# Mutational analysis of a minibinder against a bacterial HIT domain-containing protein

The target is a HIT domain-containing protein from bacteria.

Target sequence: MSDCLFCKLVSGEIPSAKVYEDDVCYAFDDIEPEAPVHTLIVPKKHYANLQDDVPPELLGHLLSVVPKVAELKGVDKTGFRCVINTGEDSAATVAHLHIHMLGGVKMGRFTFENSQRAE

Starting binder sequence: SLEGMSDKELVEEIFRLPPDDPHAERIFDELLRRNPERYPKATGSSLAKIMRGNPAMARYLRKFLEQLARQ

Predicted complex (target, then binder):
């Protein structure tokens, strides 16, 4: 996992805008945010995505950290949206499991107006 | 001297240097010295190596430095 960007952010080999850390997870602000608050919550152990045989207790822990991160980022009362992307249709880019927490703006409902798969 | 330069000035100097310039390591060391708890496993050498290595990681580090320079 030495070639994983997120593993290097977790280890501190590459600097990050750290928000939260515990024994098994790490949270940091996205360097190219899609919302005024855009924080990523990741496991410290490398799993490529949700389909990578991730222990259920780790998934539960990752989600349980989100309310704390929301408080730290000031979106706990106004609201936030969590997204986990898997596969090409979701525009997943980094192959290290991460939860996007988006907030700080009123967000629309789920709509998909454009398609990159024309056929 | 490096001690007299702002974070912005240090970052601008990093971006001016060729990727393999040995001076980059010294500039990274000064940035790290200013906030040692923020970069627990990074060294000036390790960051300089990232800038000349994997393109995706170098791109990420450049964007991080750009944000640092704006503060």
């Amino acid at each position: 996992m030495s070639d994983c960007l997120f593993c290097k952010l977790v280890s501190g080999e590459i600097p990050s805008a750290k928000v939260y850390e515990d024994d098994v997870c790490y949270a940091f602000d996205d360097i190219e945010p899609e919302a005024p608050v855009h924080t990523l919550i990741v496991p410290k152990k490398h799993y490529a995505n949700l389909q990578d045989d991730v222990p259920p207790e780790l998934l539960g822990h990752l989600l349980s950290v989100v309310p704390k991160v929301a408080e730290l980022k000031g979106v706990d009362k106004t609201g936030f949206r969590c997204v986990i992307n898997t596969g090409e249709d979701s525009a997943a880019t980094v192959a290290h499991l991460h939860i996007h927490m988006l907030g700080g703006v009123k967000m629309g409902r789920f709509t998909f107006e454009n398609s990159q798969r024309a056929e | 001297s490096l001690e007299g330069m702002s974070d912005k000035e240090l970052v601008e100097e990093i971006f001016r240097l060729p990727p393999d310039d040995p001076h980059a390591e010294r500039i990274f060391d000064e940035l790290l010295r200013r906030n040692p708890e923020r970069y627990p496993k990074a060294t000036g050498s390790s960051l300089a190596k990232i800038m000349r290595g994997n393109p995706a990681m170098a791109r990420y580090l450049r964007k991080f430095l750009e944000q640092l320079a704006r503060q």

All structures and binding effects described here are computed, and experiments would be needed to confirm them.

## Binder helix 4 at target Ile31 and Glu32

The R59H mutant scores about level with the starting design, which remains the reference. In binder helix 4, Arg59 forms a salt bridge with target Glu32, whereas His59 makes a hydrogen bond to it. Binder Lys63 also loses its salt bridge to Glu32, suggesting that these charge pairs are dispensable.

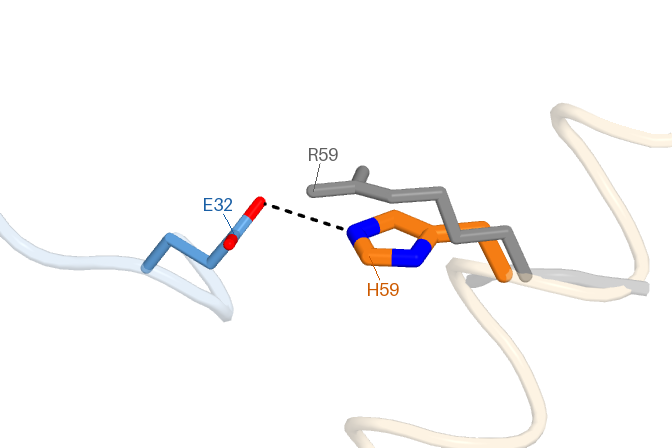
R59H near target Glu32, with the old side chain in gray, the new one in orange and the target residue in blue. Here and below, any dashes link polar atoms that lie close in one sampled model; only those that persist from model to model count as bonds in the text.

K63F is strongly disfavored by the calculation. Binder Lys63 lies against target Ile31 and Glu32 and pairs with the latter's charge. Phe63 cannot be placed reliably, so its contacts offer no explanation, although a rigid nonpolar ring may suit this acidic neighborhood poorly.

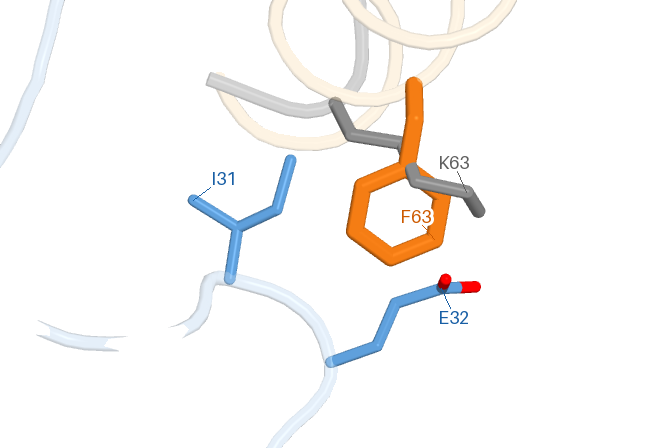
K63F with target Ile31 and Glu32.

With Q67R, predicted binding is essentially unchanged. Binder Gln67 touches target Ile31 and hydrogen-bonds to its backbone. Arginine keeps the packing without the bond, and binder Lys63 no longer packs against target Glu32, at no evident net cost.

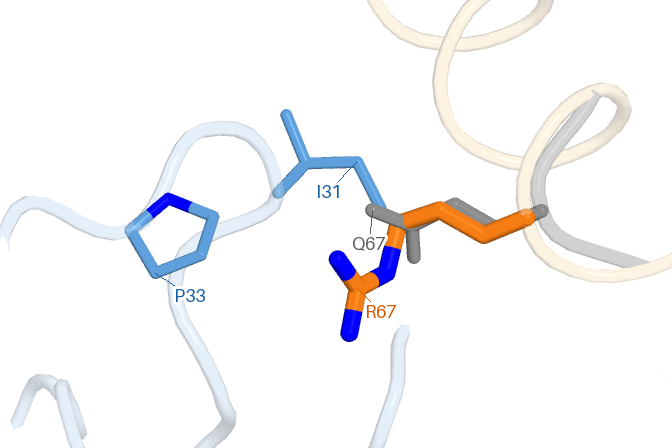
Q67R with target Ile31 and Pro33.

## Binder helix 4 at the target's N-terminal region

M57H makes predicted binding much stronger and becomes the reference. Binder Met57 rests against target Asp3, Cys4, Leu5, Lys8 and Ile14. Histidine retains this packing, except at Cys4, and adds hydrogen bonds to the backbone of Asp3 and Leu5. Nearby, binder Asn54 gains a hydrogen bond to Asp3. The imidazole ring probably suits a site where polar backbone groups lie beside nonpolar side chains.

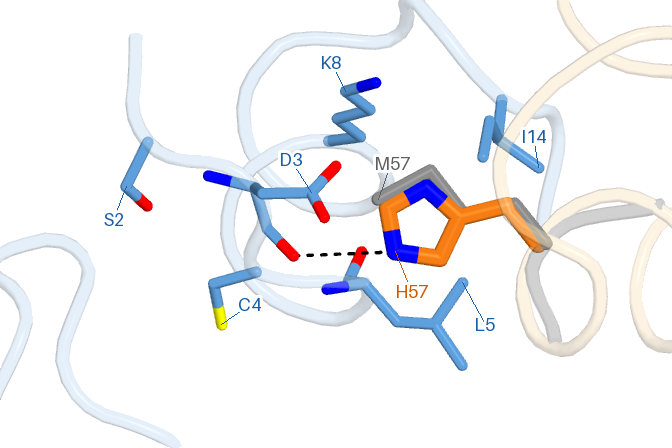
M57H with target Ser2, Asp3, Cys4, Leu5, Lys8 and Ile14.

H57D scores about the same as the new reference, so histidine stays. Aspartate gives up the backbone hydrogen bonds, and binder Asn54 loses its bond to target Asp3. However, Asp57 packs against target Lys8 and Ile14 and forms a salt bridge with Lys8, which may compensate.

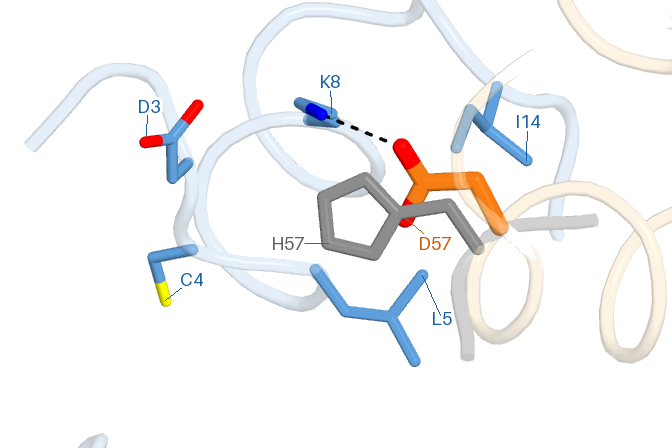
H57D with target Asp3, Cys4, Leu5, Lys8 and Ile14.

## The hydrophobic surface around target Ile14 and Pro15

Y60W is neither favored nor disfavored by the calculation. Binder Tyr60, in helix 4, sits against target Leu5, Leu9, Ile14 and Ile31. The larger tryptophan also reaches target Phe28 and Asp30 and hydrogen-bonds to the Pro15 backbone. The contacts do not explain why these additions bring no gain.

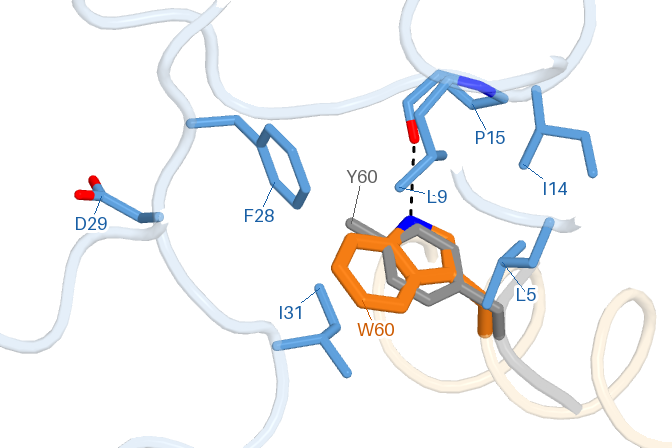
Y60W with target Leu5, Leu9, Ile14, Pro15, Phe28 and Ile31.

Y60F also leaves predicted binding about where it was, and tyrosine is retained. Phenylalanine meets the same hydrophobic target residues, implying that the hydroxyl contributes little.

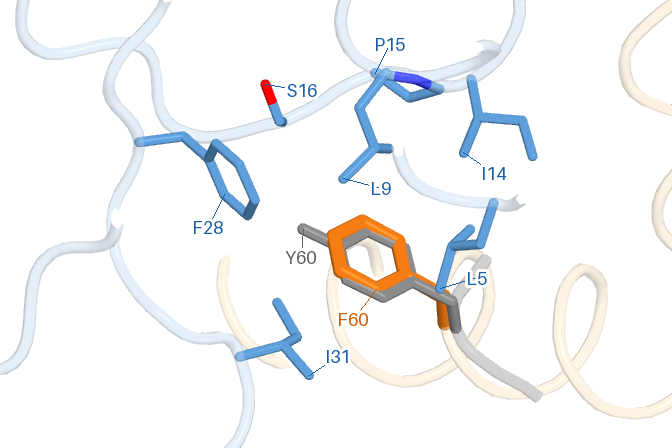
Y60F with target Leu5, Leu9, Ile14, Pro15, Phe28 and Ile31.

The I50M+F64M mutant scores far below the reference. Binder position 50, in helix 3, still contacts target Ile14, and position 64, in helix 4, still contacts target Pro15, Ser16 and Ile31. Flexible methionines may fit less snugly than a branched chain and a flat ring, but the loss cannot be assigned to either mutation.

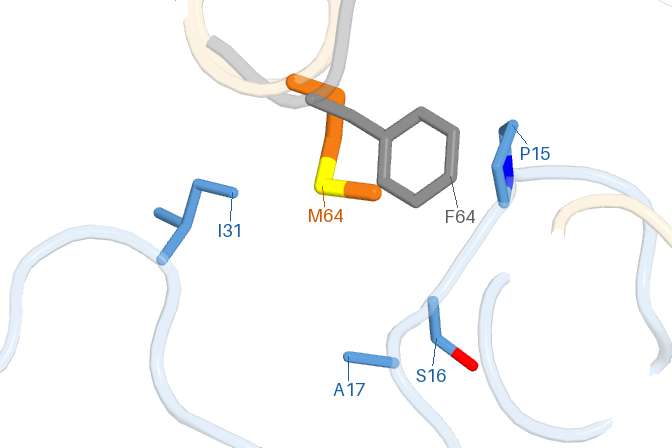
F64M with target Pro15, Ser16, Ala17 and Ile31.

## Binder helices 3 and 4 and the neighboring loops

H57N+Q67F is less likely to bind, by the model. Binder Asn57 hydrogen-bonds to target Asp3 but lacks histidine's bond to the Leu5 backbone and its packing on Asp3 and Lys8, while binder Asn54 now packs against Asp3. Binder Phe67 still touches target Ile31 but cannot reproduce glutamine's hydrogen bond. Either mutation could be responsible.

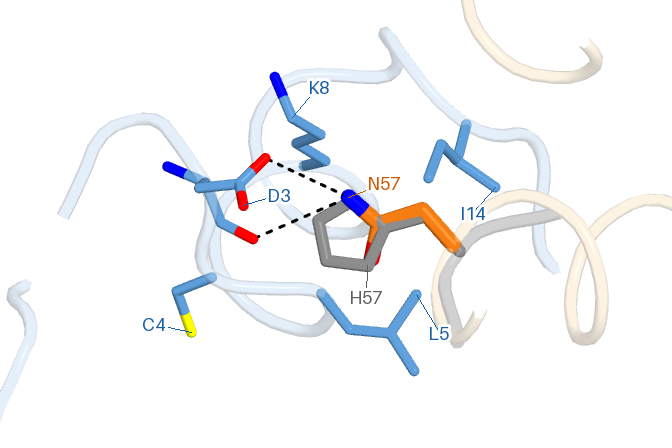
H57N with target Asp3, Cys4, Leu5, Lys8 and Ile14.

R38P weakens predicted binding. Arg38, in a binder loop, only grazes target Pro15, and proline makes similarly marginal contact with Pro15 and Ser16. These contacts explain little, though proline may constrain the loop unfavorably.

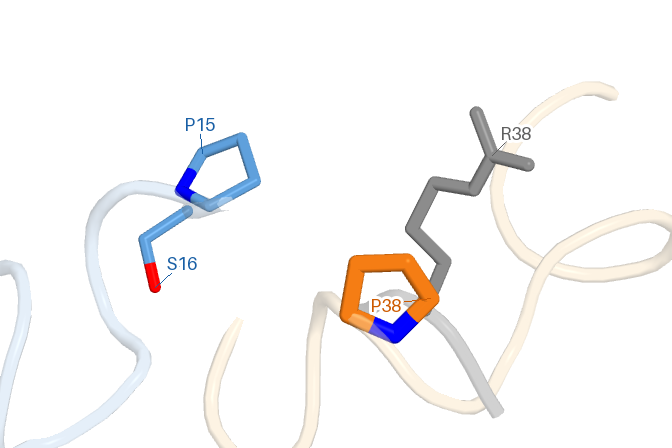
R38P with target Pro15 and Ser16.

The calculation strongly disfavors I50D. Like isoleucine, binder Asp50 contacts target Ile14, and it adds a salt bridge to target Lys8, while binder Lys41 loses its packing against target Gly12. The cost of placing a carboxylate against a hydrophobic side chain plausibly outweighs the new charge pair.

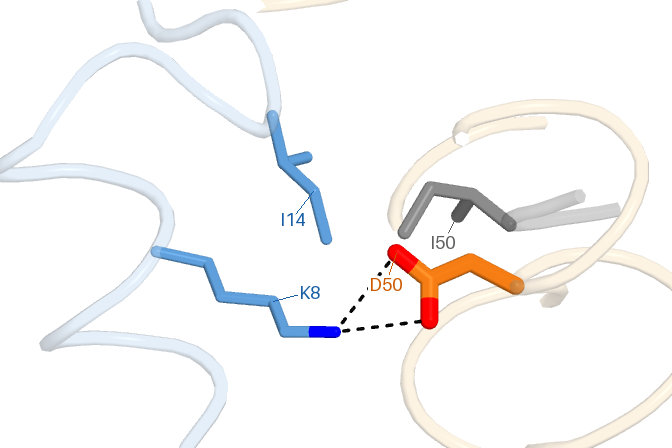
I50D with target Lys8 and Ile14.

Predicted binding is much weaker with H57L. Leucine keeps contact with target Leu5, Lys8 and Ile14, but histidine's backbone hydrogen bonds and Asp3 packing disappear, as does the bond from binder Asn54 to Asp3. Together with the methionine and aspartate results, this suggests that position 57 benefits from a polar interaction as well as packing.

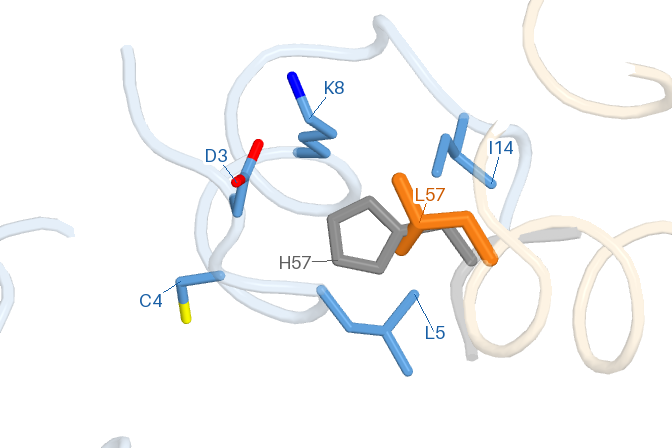
H57L with target Asp3, Cys4, Leu5, Lys8 and Ile14.

K41N+A56I scores above the reference, and both mutations are carried forward alongside M57H. Binder loop residue Lys41 simply lies against target Ser11 and Gly12. Asn41 keeps the Gly12 packing, hydrogen-bonds to the Ser11 backbone and forms a backbone-to-backbone bond with Gly12. In helix 4, Ala56 has no persistent target contact, while Ile56 just brushes target Leu5. Better loop anchoring is a plausible cause, but neither mutation is tested alone.

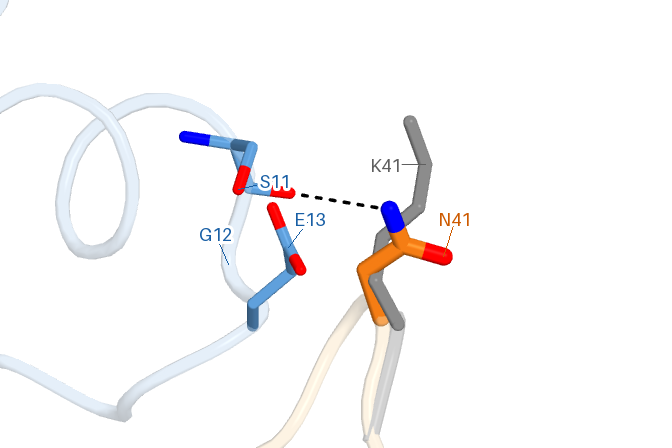
K41N with target Ser11, Gly12 and Glu13.

Against this reference, R38E+N54R is disfavored by the calculation. Binder position 38 stays at the fringe of target Pro15. At binder loop position 54, arginine replaces asparagine's hydrogen bond to target Asp3 with packing and a salt bridge. Binder Asn41 meanwhile loses its backbone bond to target Gly12, which may contribute, although the effects of the mutations cannot be separated.

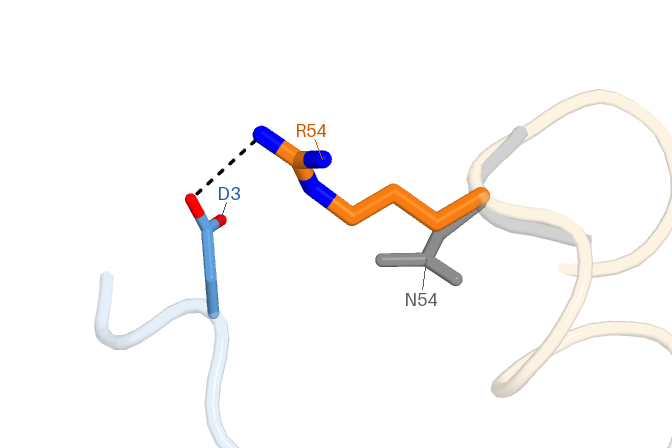
N54R with target Asp3.

F64E makes the design far less likely to bind, by the model. Binder Phe64 spans target Pro15, Ser16 and Ile31, whereas glutamate reaches only Pro15. Binder Gln67 loses its bond to the Ile31 backbone, and a new hydrogen bond from binder His57 to target Lys8 does not rescue the mutant. A charged group appears to be a poor substitute for the ring on this largely nonpolar patch.

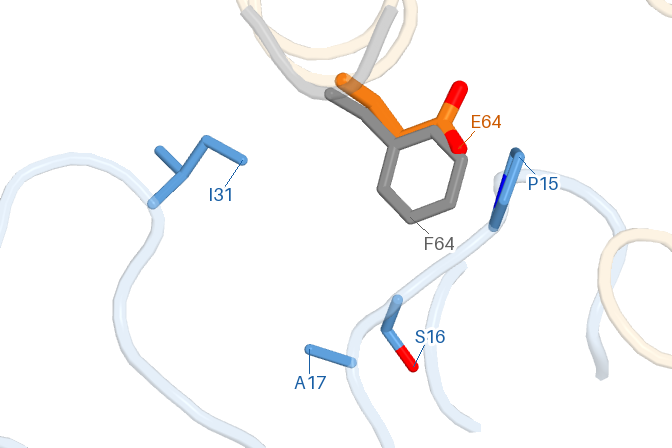
F64E with target Pro15, Ser16, Ala17 and Ile31.

## Binder helices 2 and 3

L32I gives stronger predicted binding and joins the reference. Neither leucine nor isoleucine at this position in binder helix 2 makes sustained contact with the target, so the interface contacts do not explain the gain. An effect on the binder's own packing is possible.

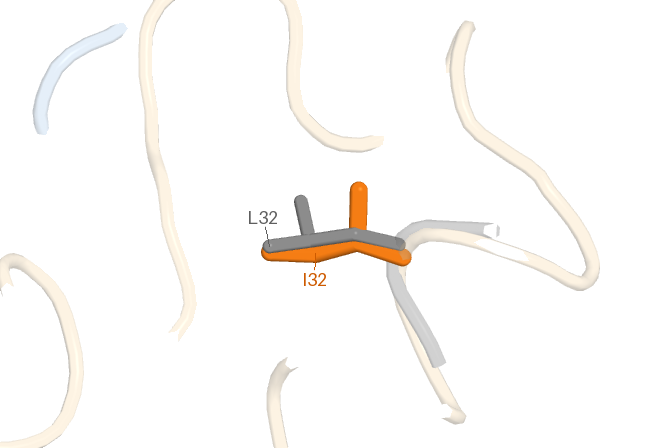
L32I in the binder, with no target residue close enough to be drawn.

I50V scores on a par with the reference and is not adopted. Valine preserves isoleucine's contact with target Ile14, suggesting that a slightly smaller branched hydrophobic residue suffices.

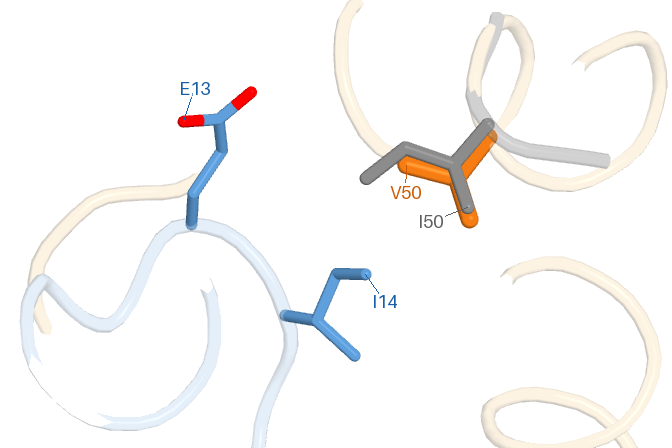
I50V with target Glu13 and Ile14.

## The complete interface

The best design carries L32I+K41N+A56I+M57H. It scores far above the starting design, and its interface is predicted with confidence.

Final binder sequence: SLEGMSDKELVEEIFRLPPDDPHAERIFDELIRRNPERYPNATGSSLAKIMRGNPIHARYLRKFLEQLARQ

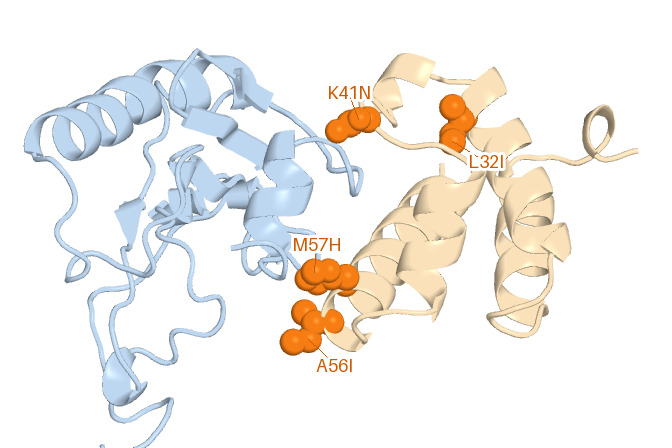
The final complex, with the target in pale blue, the binder in pale orange and side chains that differ from the start as orange spheres.

The predictions favor a binder that covers the target's nonpolar surface at Leu5, Leu9, Ile14, Pro15 and Ile31. Binder position 60 accepts tyrosine, phenylalanine or tryptophan, position 64 does best with phenylalanine among the residues tried, and position 50 suits isoleucine or valine. Binder Tyr39, Pro40 and Leu61 add packing but are not varied.

Around this surface, the calculation favors polar contacts. Binder position 57 does well with histidine, which bonds to the backbone of target Asp3 and Leu5, or with aspartate, which pairs with target Lys8. Binder Asn41, which bonds to the target backbone at Ser11 and Gly12, is favored in combination with Ile56, and Ile32 helps from outside the interface. Binder positions 59 and 67 tolerate the polar replacements tried.

By the model, the binder should avoid acidic residues at positions 50 and 64, leucine or methionine at 57, phenylalanine at 63 and proline at 38. The pairs I50M+F64M, H57N+Q67F and R38E+N54R are also disfavored. An added salt bridge or a larger ring does not by itself ensure stronger predicted binding.